Researcher: The target is a DUF6455 family protein from Rhodobacterales, possibly a single domain of it.

Target sequence: MLTKFFERLDARAALVSQMADRVGVDFAENINRAPEVVGDYRAAVMRCTGCTEADRCATIDASVHEVPGYCRNKLLLDRLAVA

Starting nanobody, numbered sequentially along the chain: QVQLVESGGGLAKPGGSLRLSCVATGTILRILSAGWYRQAPGKDRELVAEISSRGIANYADSVKGRFTISRDDAKNAVYLQMSDLKSEDTAVYYCNILGINLASGSRYIRFYWGQGTRVTVSS

The predicted pose of the binder on its target:
Amino acid sequence: MLTKFFERLDARAALVSQMADRVGVDFAENINRAPEVVGDYRAAVMRCTGCTEADRCATIDASVHEVPGYCRNKLLLDRLAVA
Amino acid sequence: QVQLVESGGGLAKPGGSLRLSCVATGTILRILSAGWYRQAPGKDRELVAEISSRGIANYADSVKGRFTISRDDAKNAVYLQMSDLKSEDTAVYYCNILGINLASGSRYIRFYWGQGTRVTVSS
């Protein structure tokens, strides 16, 4: 059955989107400007599926506007946020 | 409810061709990326082909020159033209769309998956 893999991808894609919102990164907009960013997005989701910090990530206070140091996507998101 | 409906699979002989289709129904998707994955018995899932919003395609090395991915946004559809089929292409093929459900009001990217279509290549 492939359902557990797909459910994990969907759940972790939601976490990636929430984290991107914290630093004002719009992946859809970035992908439209530079289609190669699709690879960055897929890699970000895959890094997140392997991450053990999902509960911490999901409970970050809404007032936090930076990517925490434990996030495996910090370098990518900080780079996209500067651009 | 959003459904990806896959079709075009079936039995082919080595050297033959099949055309897979994947149509999103139940909504209008803003498709940011679409692709085909496959899983052969006893093997891990692998990306076969992917196409961007601008029509830029990427392929697994094992299918380059034999498979062509395309999309038709007006029909909310993605296609995989498979030519020069080989026995190692035997697998269940899954359509994936990274998209935004325009009817939902959400701006988050979602993964949409088809149920899979079986391709069997044997003599």

All structures and changes in binding here are computed, not measured.

In the first trial, is it true that I109D, in the binder's CDR3, would leave predicted binding unaffected?

Modeller: No, predicted binding drops. Ile109 rests against the target's Phe27 and Tyr41, and the aspartate variant cannot be placed with confidence. A charge is probably unwelcome against these aromatic rings, where it would have to give up water.

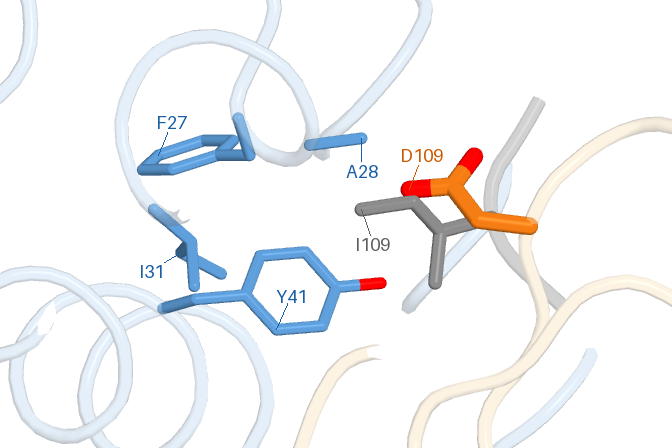
I109D near the target's Phe27 and Tyr41, with the old side chain gray, the new one orange and target residues blue. Each close-up shows one of several predicted models, with close polar atoms joined by dashes; the text goes by what most predictions agree on, which may be fewer bonds.

Researcher: Is the Y108A variant, one position earlier, predicted to bind more tightly than the running best?

Modeller: No, about as tightly. Tyr108 lies against the target's Ser17. The alanine variant's pose is uncertain, but the result suggests that the large ring adds little here. The mutation is not kept.

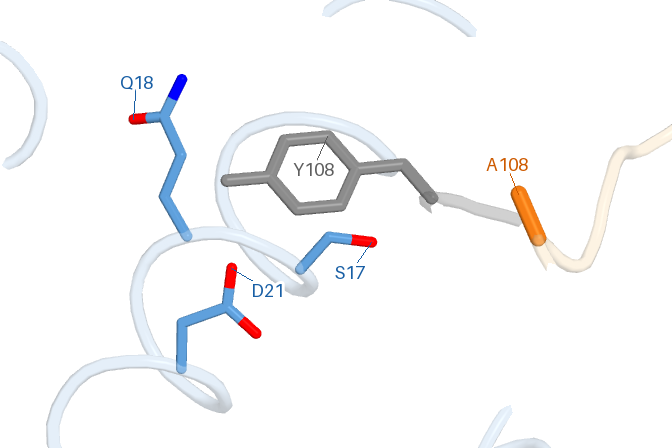
Y108A with the target's Ser17, Gln18 and Asp21.

Researcher: Would L98E, also in CDR3, be expected to bind less well than the running best?

Modeller: Yes, less well. Leu98 makes a nonpolar contact with the target's Tyr41, and glutamate yields no reliable pose. The target's Arg42 is nearby, but any attraction to it apparently fails to make up for losing the leucine.

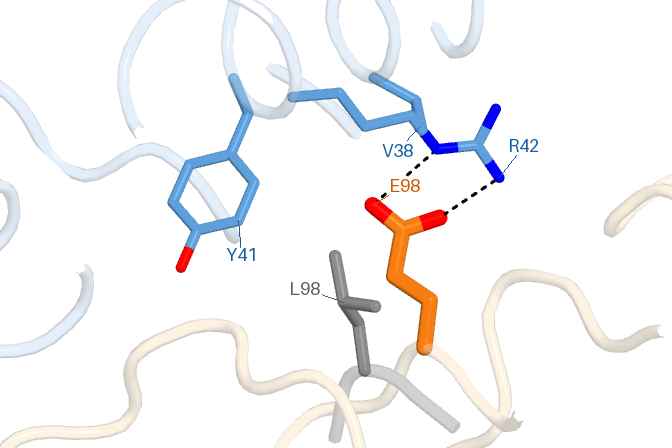
L98E with the target's Val38, Tyr41 and Arg42.

Researcher: Is it true that R30Y, in CDR1, would leave predicted binding unaffected?

Modeller: Yes, essentially unaffected. Arg30 only grazes the target's Ala28 and Asn32, while tyrosine forms a hydrogen bond to Asn32. Such a bond may simply replace one to water, for little net gain. Arg30 stays.

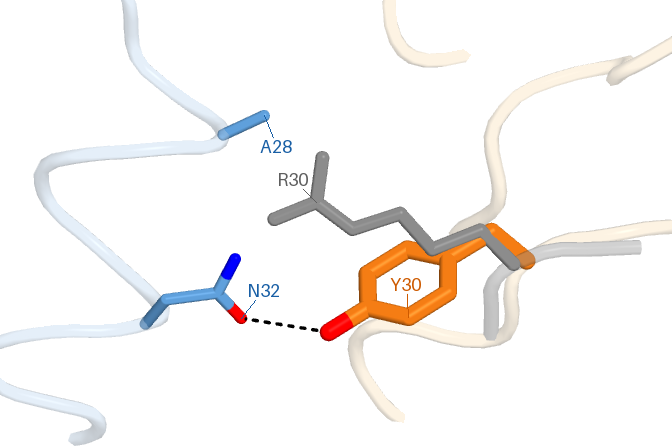
R30Y with the target's Ala28 and Asn32.

Researcher: Does the I109E variant bind more tightly than the running best in the predictions?

Modeller: No, less tightly. As with aspartate, no dependable pose emerges to replace the isoleucine's packing on the target's Phe27 and Tyr41. The longer acid fails too, which suggests that the trouble is charge more than reach.

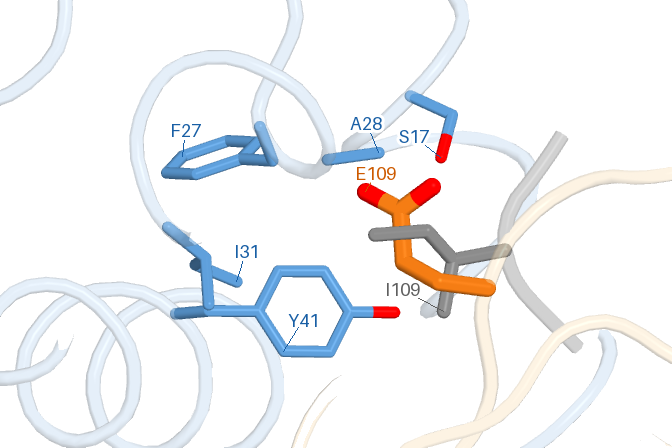
I109E with the target's Ser17, Phe27 and Tyr41.

Researcher: Would R110V, in CDR3, be predicted to bind less well than the running best?

Modeller: Yes, less well. Arg110 forms a salt bridge with the target's Asp10. Valine is short and uncharged, so it cannot make that pairing, which is the likely cost, although the variant's own pose is uncertain.

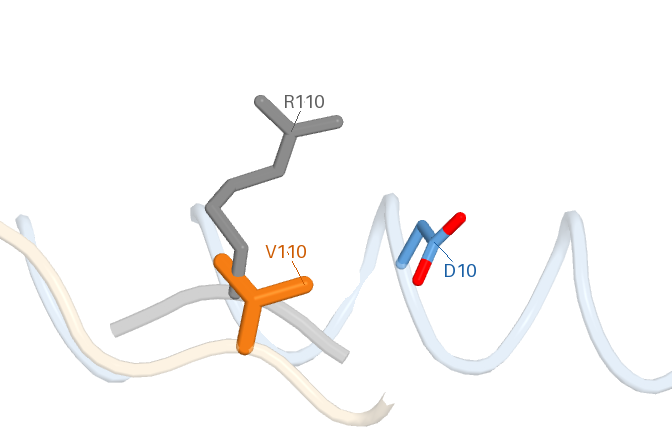
R110V with the target's Asp10.

Researcher: Is it true that S52I, in CDR2, would leave predicted binding unaffected?

Modeller: No, predicted binding rises. Ser52 touches the target's Pro35, and isoleucine keeps that contact while also reaching Val38. A nonpolar side chain plausibly suits this greasy patch better than a hydroxyl does. The binder's Arg54 loses its hydrogen bond to the backbone of the target's Asn32, yet the S52I variant becomes the running best.

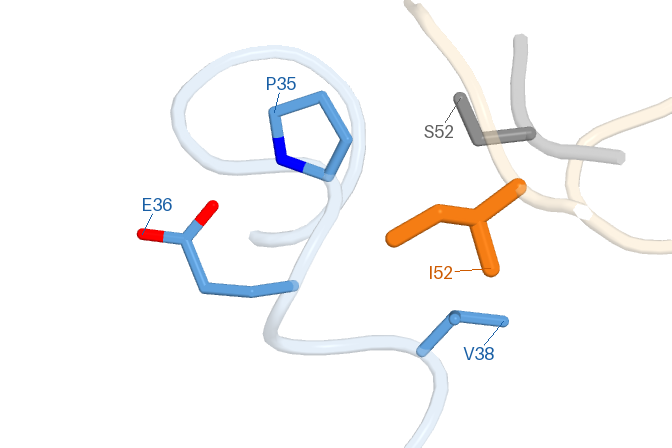
S52I with the target's Pro35, Glu36 and Val38.

Researcher: With Ile52 in place, is the L98F variant expected to bind more tightly than the running best?

Modeller: No, less tightly. Leu98 now sits against both Tyr41 and Arg42 of the target, and the phenylalanine variant has no trustworthy pose. Since an acid and a rigid ring both do worse, I infer that the site needs leucine's shape as well as its nonpolar character.

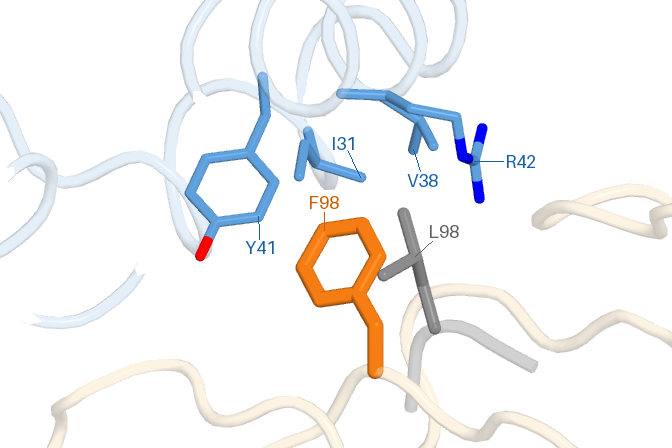
L98F with the target's Val38, Tyr41 and Arg42.

Researcher: Would R30A be predicted to bind less well than the running best?

Modeller: No, about as well. In the running best, Arg30 is hydrogen bonded to the target's Asn32, whereas alanine makes no lasting contact. Neither tyrosine nor alanine shifts the outcome, so this bond seems dispensable. The mutation is not adopted.

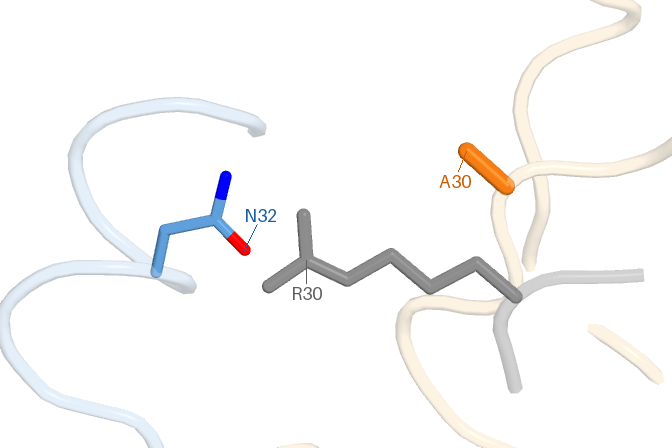
R30A with the target's Asn32.

Researcher: Is it true that F111K, in CDR3, would leave predicted binding unaffected?

Modeller: No, predicted binding falls sharply. Phe111 nestles against the target's Tyr41 and Val45, and the lysine variant cannot be positioned reliably. Lysine removes a broad ring and brings a positive charge to a largely nonpolar site near the target's Arg42. Either could contribute.

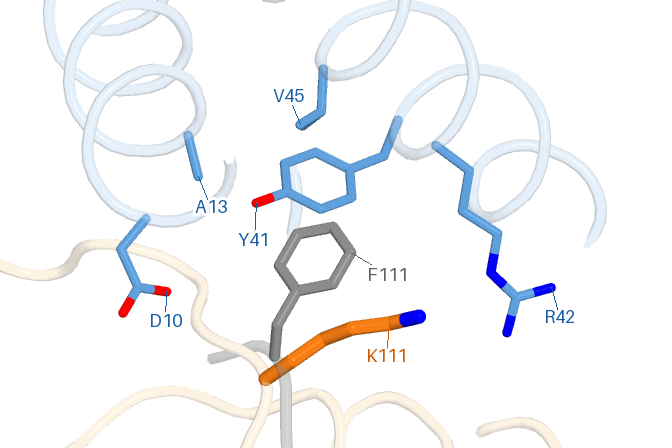
F111K with the target's Tyr41, Arg42 and Val45.

Researcher: Is the A34G variant, in CDR1, modelled as binding more tightly than the running best?

Modeller: No, about as tightly. Ala34 just brushes the target's Arg42, and glycine has no consistent contact. The methyl group appears to contribute little, and removing it gains nothing, so Ala34 stays.

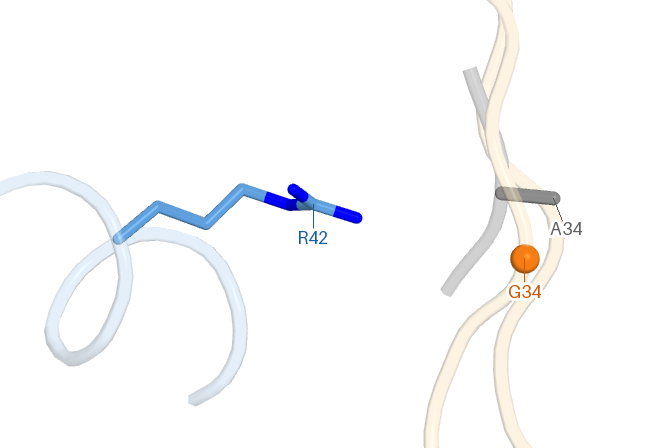
A34G with the target's Arg42.

Researcher: Would E50Y, in CDR2, be expected to bind less well than the running best?

Modeller: No, about as well. Glu50 makes a salt bridge with the target's Arg42, while tyrosine leans on Arg42 and Val38. The new packing may roughly offset the lost charge pair. The running best keeps Glu50.

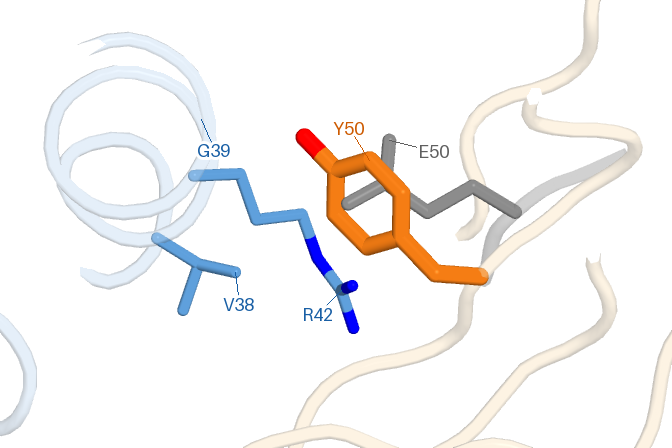
E50Y with the target's Val38, Gly39 and Arg42.

Researcher: Is it true that I52P would leave predicted binding unaffected?

Modeller: Yes, essentially unaffected. Proline retains the isoleucine's contact with the target's Pro35 but not with Val38, and the binder's Ser33 loses a hydrogen bond to the target's Arg42. So nonpolar character at position 52 may matter more than reaching Val38. Ile52 remains.

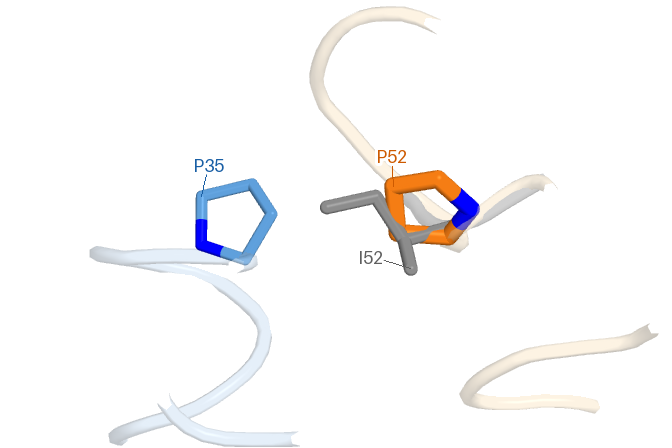
I52P with the target's Pro35, the old binder laid onto the new pose.

Researcher: Is the I109P variant predicted to bind more tightly than the running best?

Modeller: Yes, more tightly. Ile109 lies against the target's Phe27, Ala28 and Tyr41. Proline keeps the Tyr41 packing, and its backbone forms a hydrogen bond to that residue. Elsewhere, the binder's Tyr108 meets the target's Ala14, and the target's Arg42 gains contact with the binder's Phe111 while losing it with Leu98.

Unlike the acids, proline keeps this site nonpolar, and its ring may hold the loop in a shape suited to the new bond. I109P joins S52I in the running best.

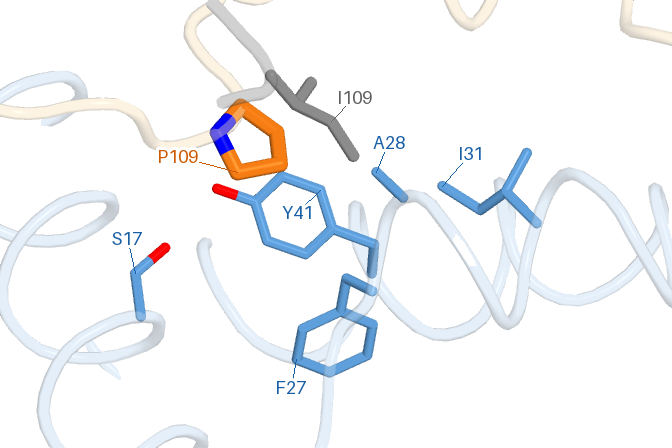
I109P with the target's Phe27, Ala28 and Tyr41.

Researcher: Would S53R, in CDR2, be expected to bind less well than the running best?

Modeller: No, about as well. Ser53 has only glancing contact with the target's Ile31 and Pro35. Arginine lies against Pro35 and donates a hydrogen bond to the backbone of the target's Asn32, but the cost of immobilizing such a flexible side chain may cancel the benefit. Ser53 stays.

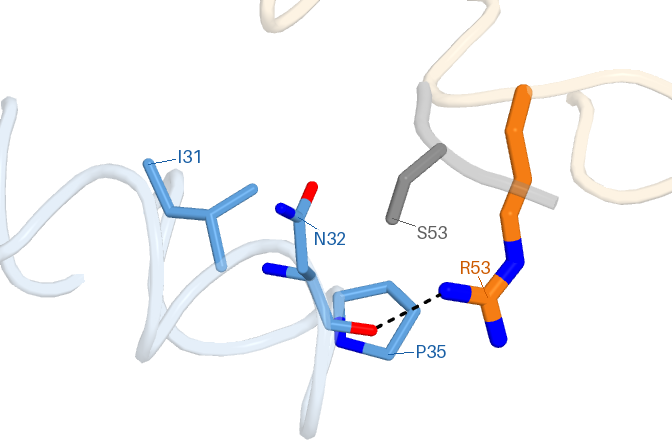
S53R with the target's Ile31, Asn32 and Pro35.

Researcher: Is it true that F111Y would leave predicted binding unaffected?

Modeller: No, predicted binding rises. Phe111 contacts the target's Leu9, Tyr41, Arg42 and Val45. Tyrosine gives up Arg42, keeps the others and adds Asp10 and Ala13, with a hydrogen bond from its backbone to Asp10. In the binder's framework, Tyr37 now meets the target's Phe5 and Phe6, and Gln39 meets Leu2. The binder's Ser33 loses its bond to Arg42, and Tyr108 leaves Ala14.

Tyrosine preserves the ring that lysine lacks. As the new bond uses the backbone, the gain may come from the binder settling differently more than from any bond made by the hydroxyl. F111Y is carried forward.

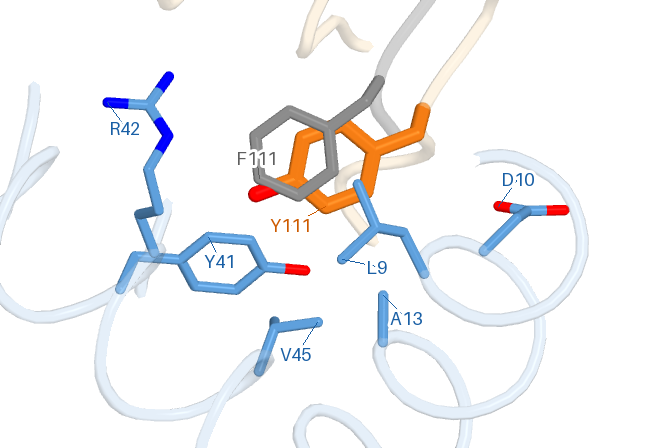
F111Y with the target's Leu9, Asp10, Ala13, Tyr41 and Val45.

Researcher: Is the Y108H variant predicted to bind more tightly than the running best?

Modeller: Yes, more tightly. By now Tyr108 touches the target's Ser17 and Asp21, with a hydrogen bond to Asp21. Histidine keeps that bond and the Ser17 packing. The binder's Leu32 shifts from the target's Ala28 to Val38, its Tyr37 gains Leu2, and its Leu98 regains Arg42. Meanwhile the binder's Gln39 parts from Leu2, and Ile52 from Pro35.

The local contacts don't clearly explain the gain. Alanine was tolerated earlier, so bulk seems unnecessary, and a smaller ring that still bonds to Asp21 may let the loop sit better. Y108H is kept.

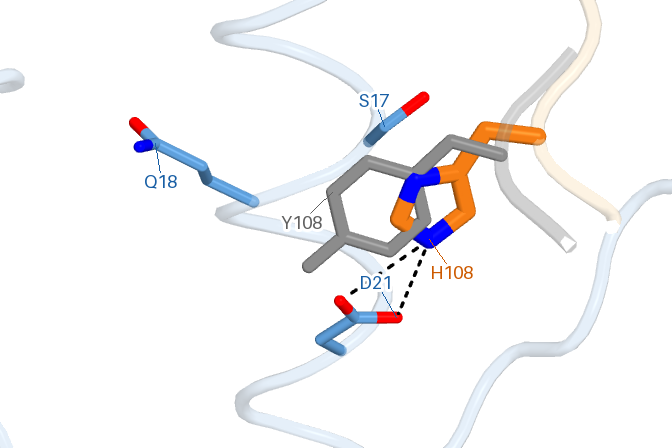
Y108H with the target's Ser17, Gln18 and Asp21.

Researcher: Which design is best overall?

Modeller: The S52I/Y108H/I109P/F111Y variant, which has a confidently modelled interface and is predicted to bind far better than the starting nanobody.

Final sequence: QVQLVESGGGLAKPGGSLRLSCVATGTILRILSAGWYRQAPGKDRELVAEIISRGIANYADSVKGRFTISRDDAKNAVYLQMSDLKSEDTAVYYCNILGINLASGSRHPRYYWGQGTRVTVSS

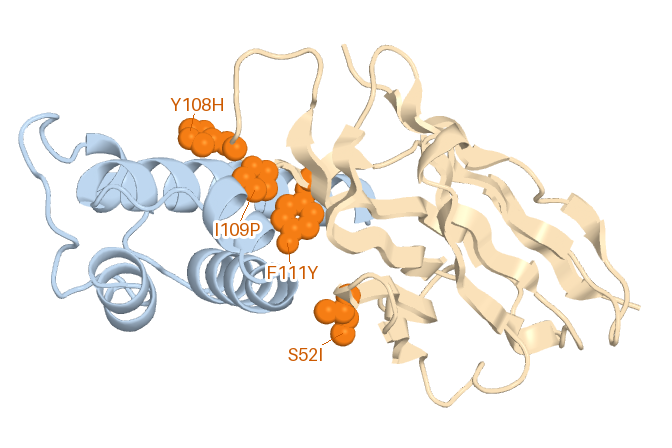
The whole final complex, with the target pale blue, the binder pale orange and side chains that differ from the start as orange spheres.

Researcher: What does this target want from a binder?

Modeller: The predictions favor a CDR3 that lays well-fitted nonpolar side chains on the target's helices. That means leucine at 98 against Tyr41 and Arg42, proline at 109 against Phe27 and Tyr41, and an aromatic ring at 111, preferably tyrosine, against Leu9, Ala13 and Val45. They also favor partners for the target's acids: arginine at 110 for Asp10 and histidine at 108 for Asp21.

In the final model, the binder's Arg107 also pairs with the target's Asp26 and Glu29, and framework residues Tyr37, Arg45, Tyr94 and Trp113 cover the area around the target's Leu2, Phe5 and Phe6, though no trial tests these positions.

A nonpolar residue at binder position 52 is favored when introduced, although its Pro35 contact does not persist. The mutations tried at 30, 34, 50 and 53 make little predicted difference, even when they add a hydrogen bond. The predictions argue against acids at 98 or 109, phenylalanine at 98, giving up the salt bridge at 110 and, most strongly, replacing the ring at 111 with lysine.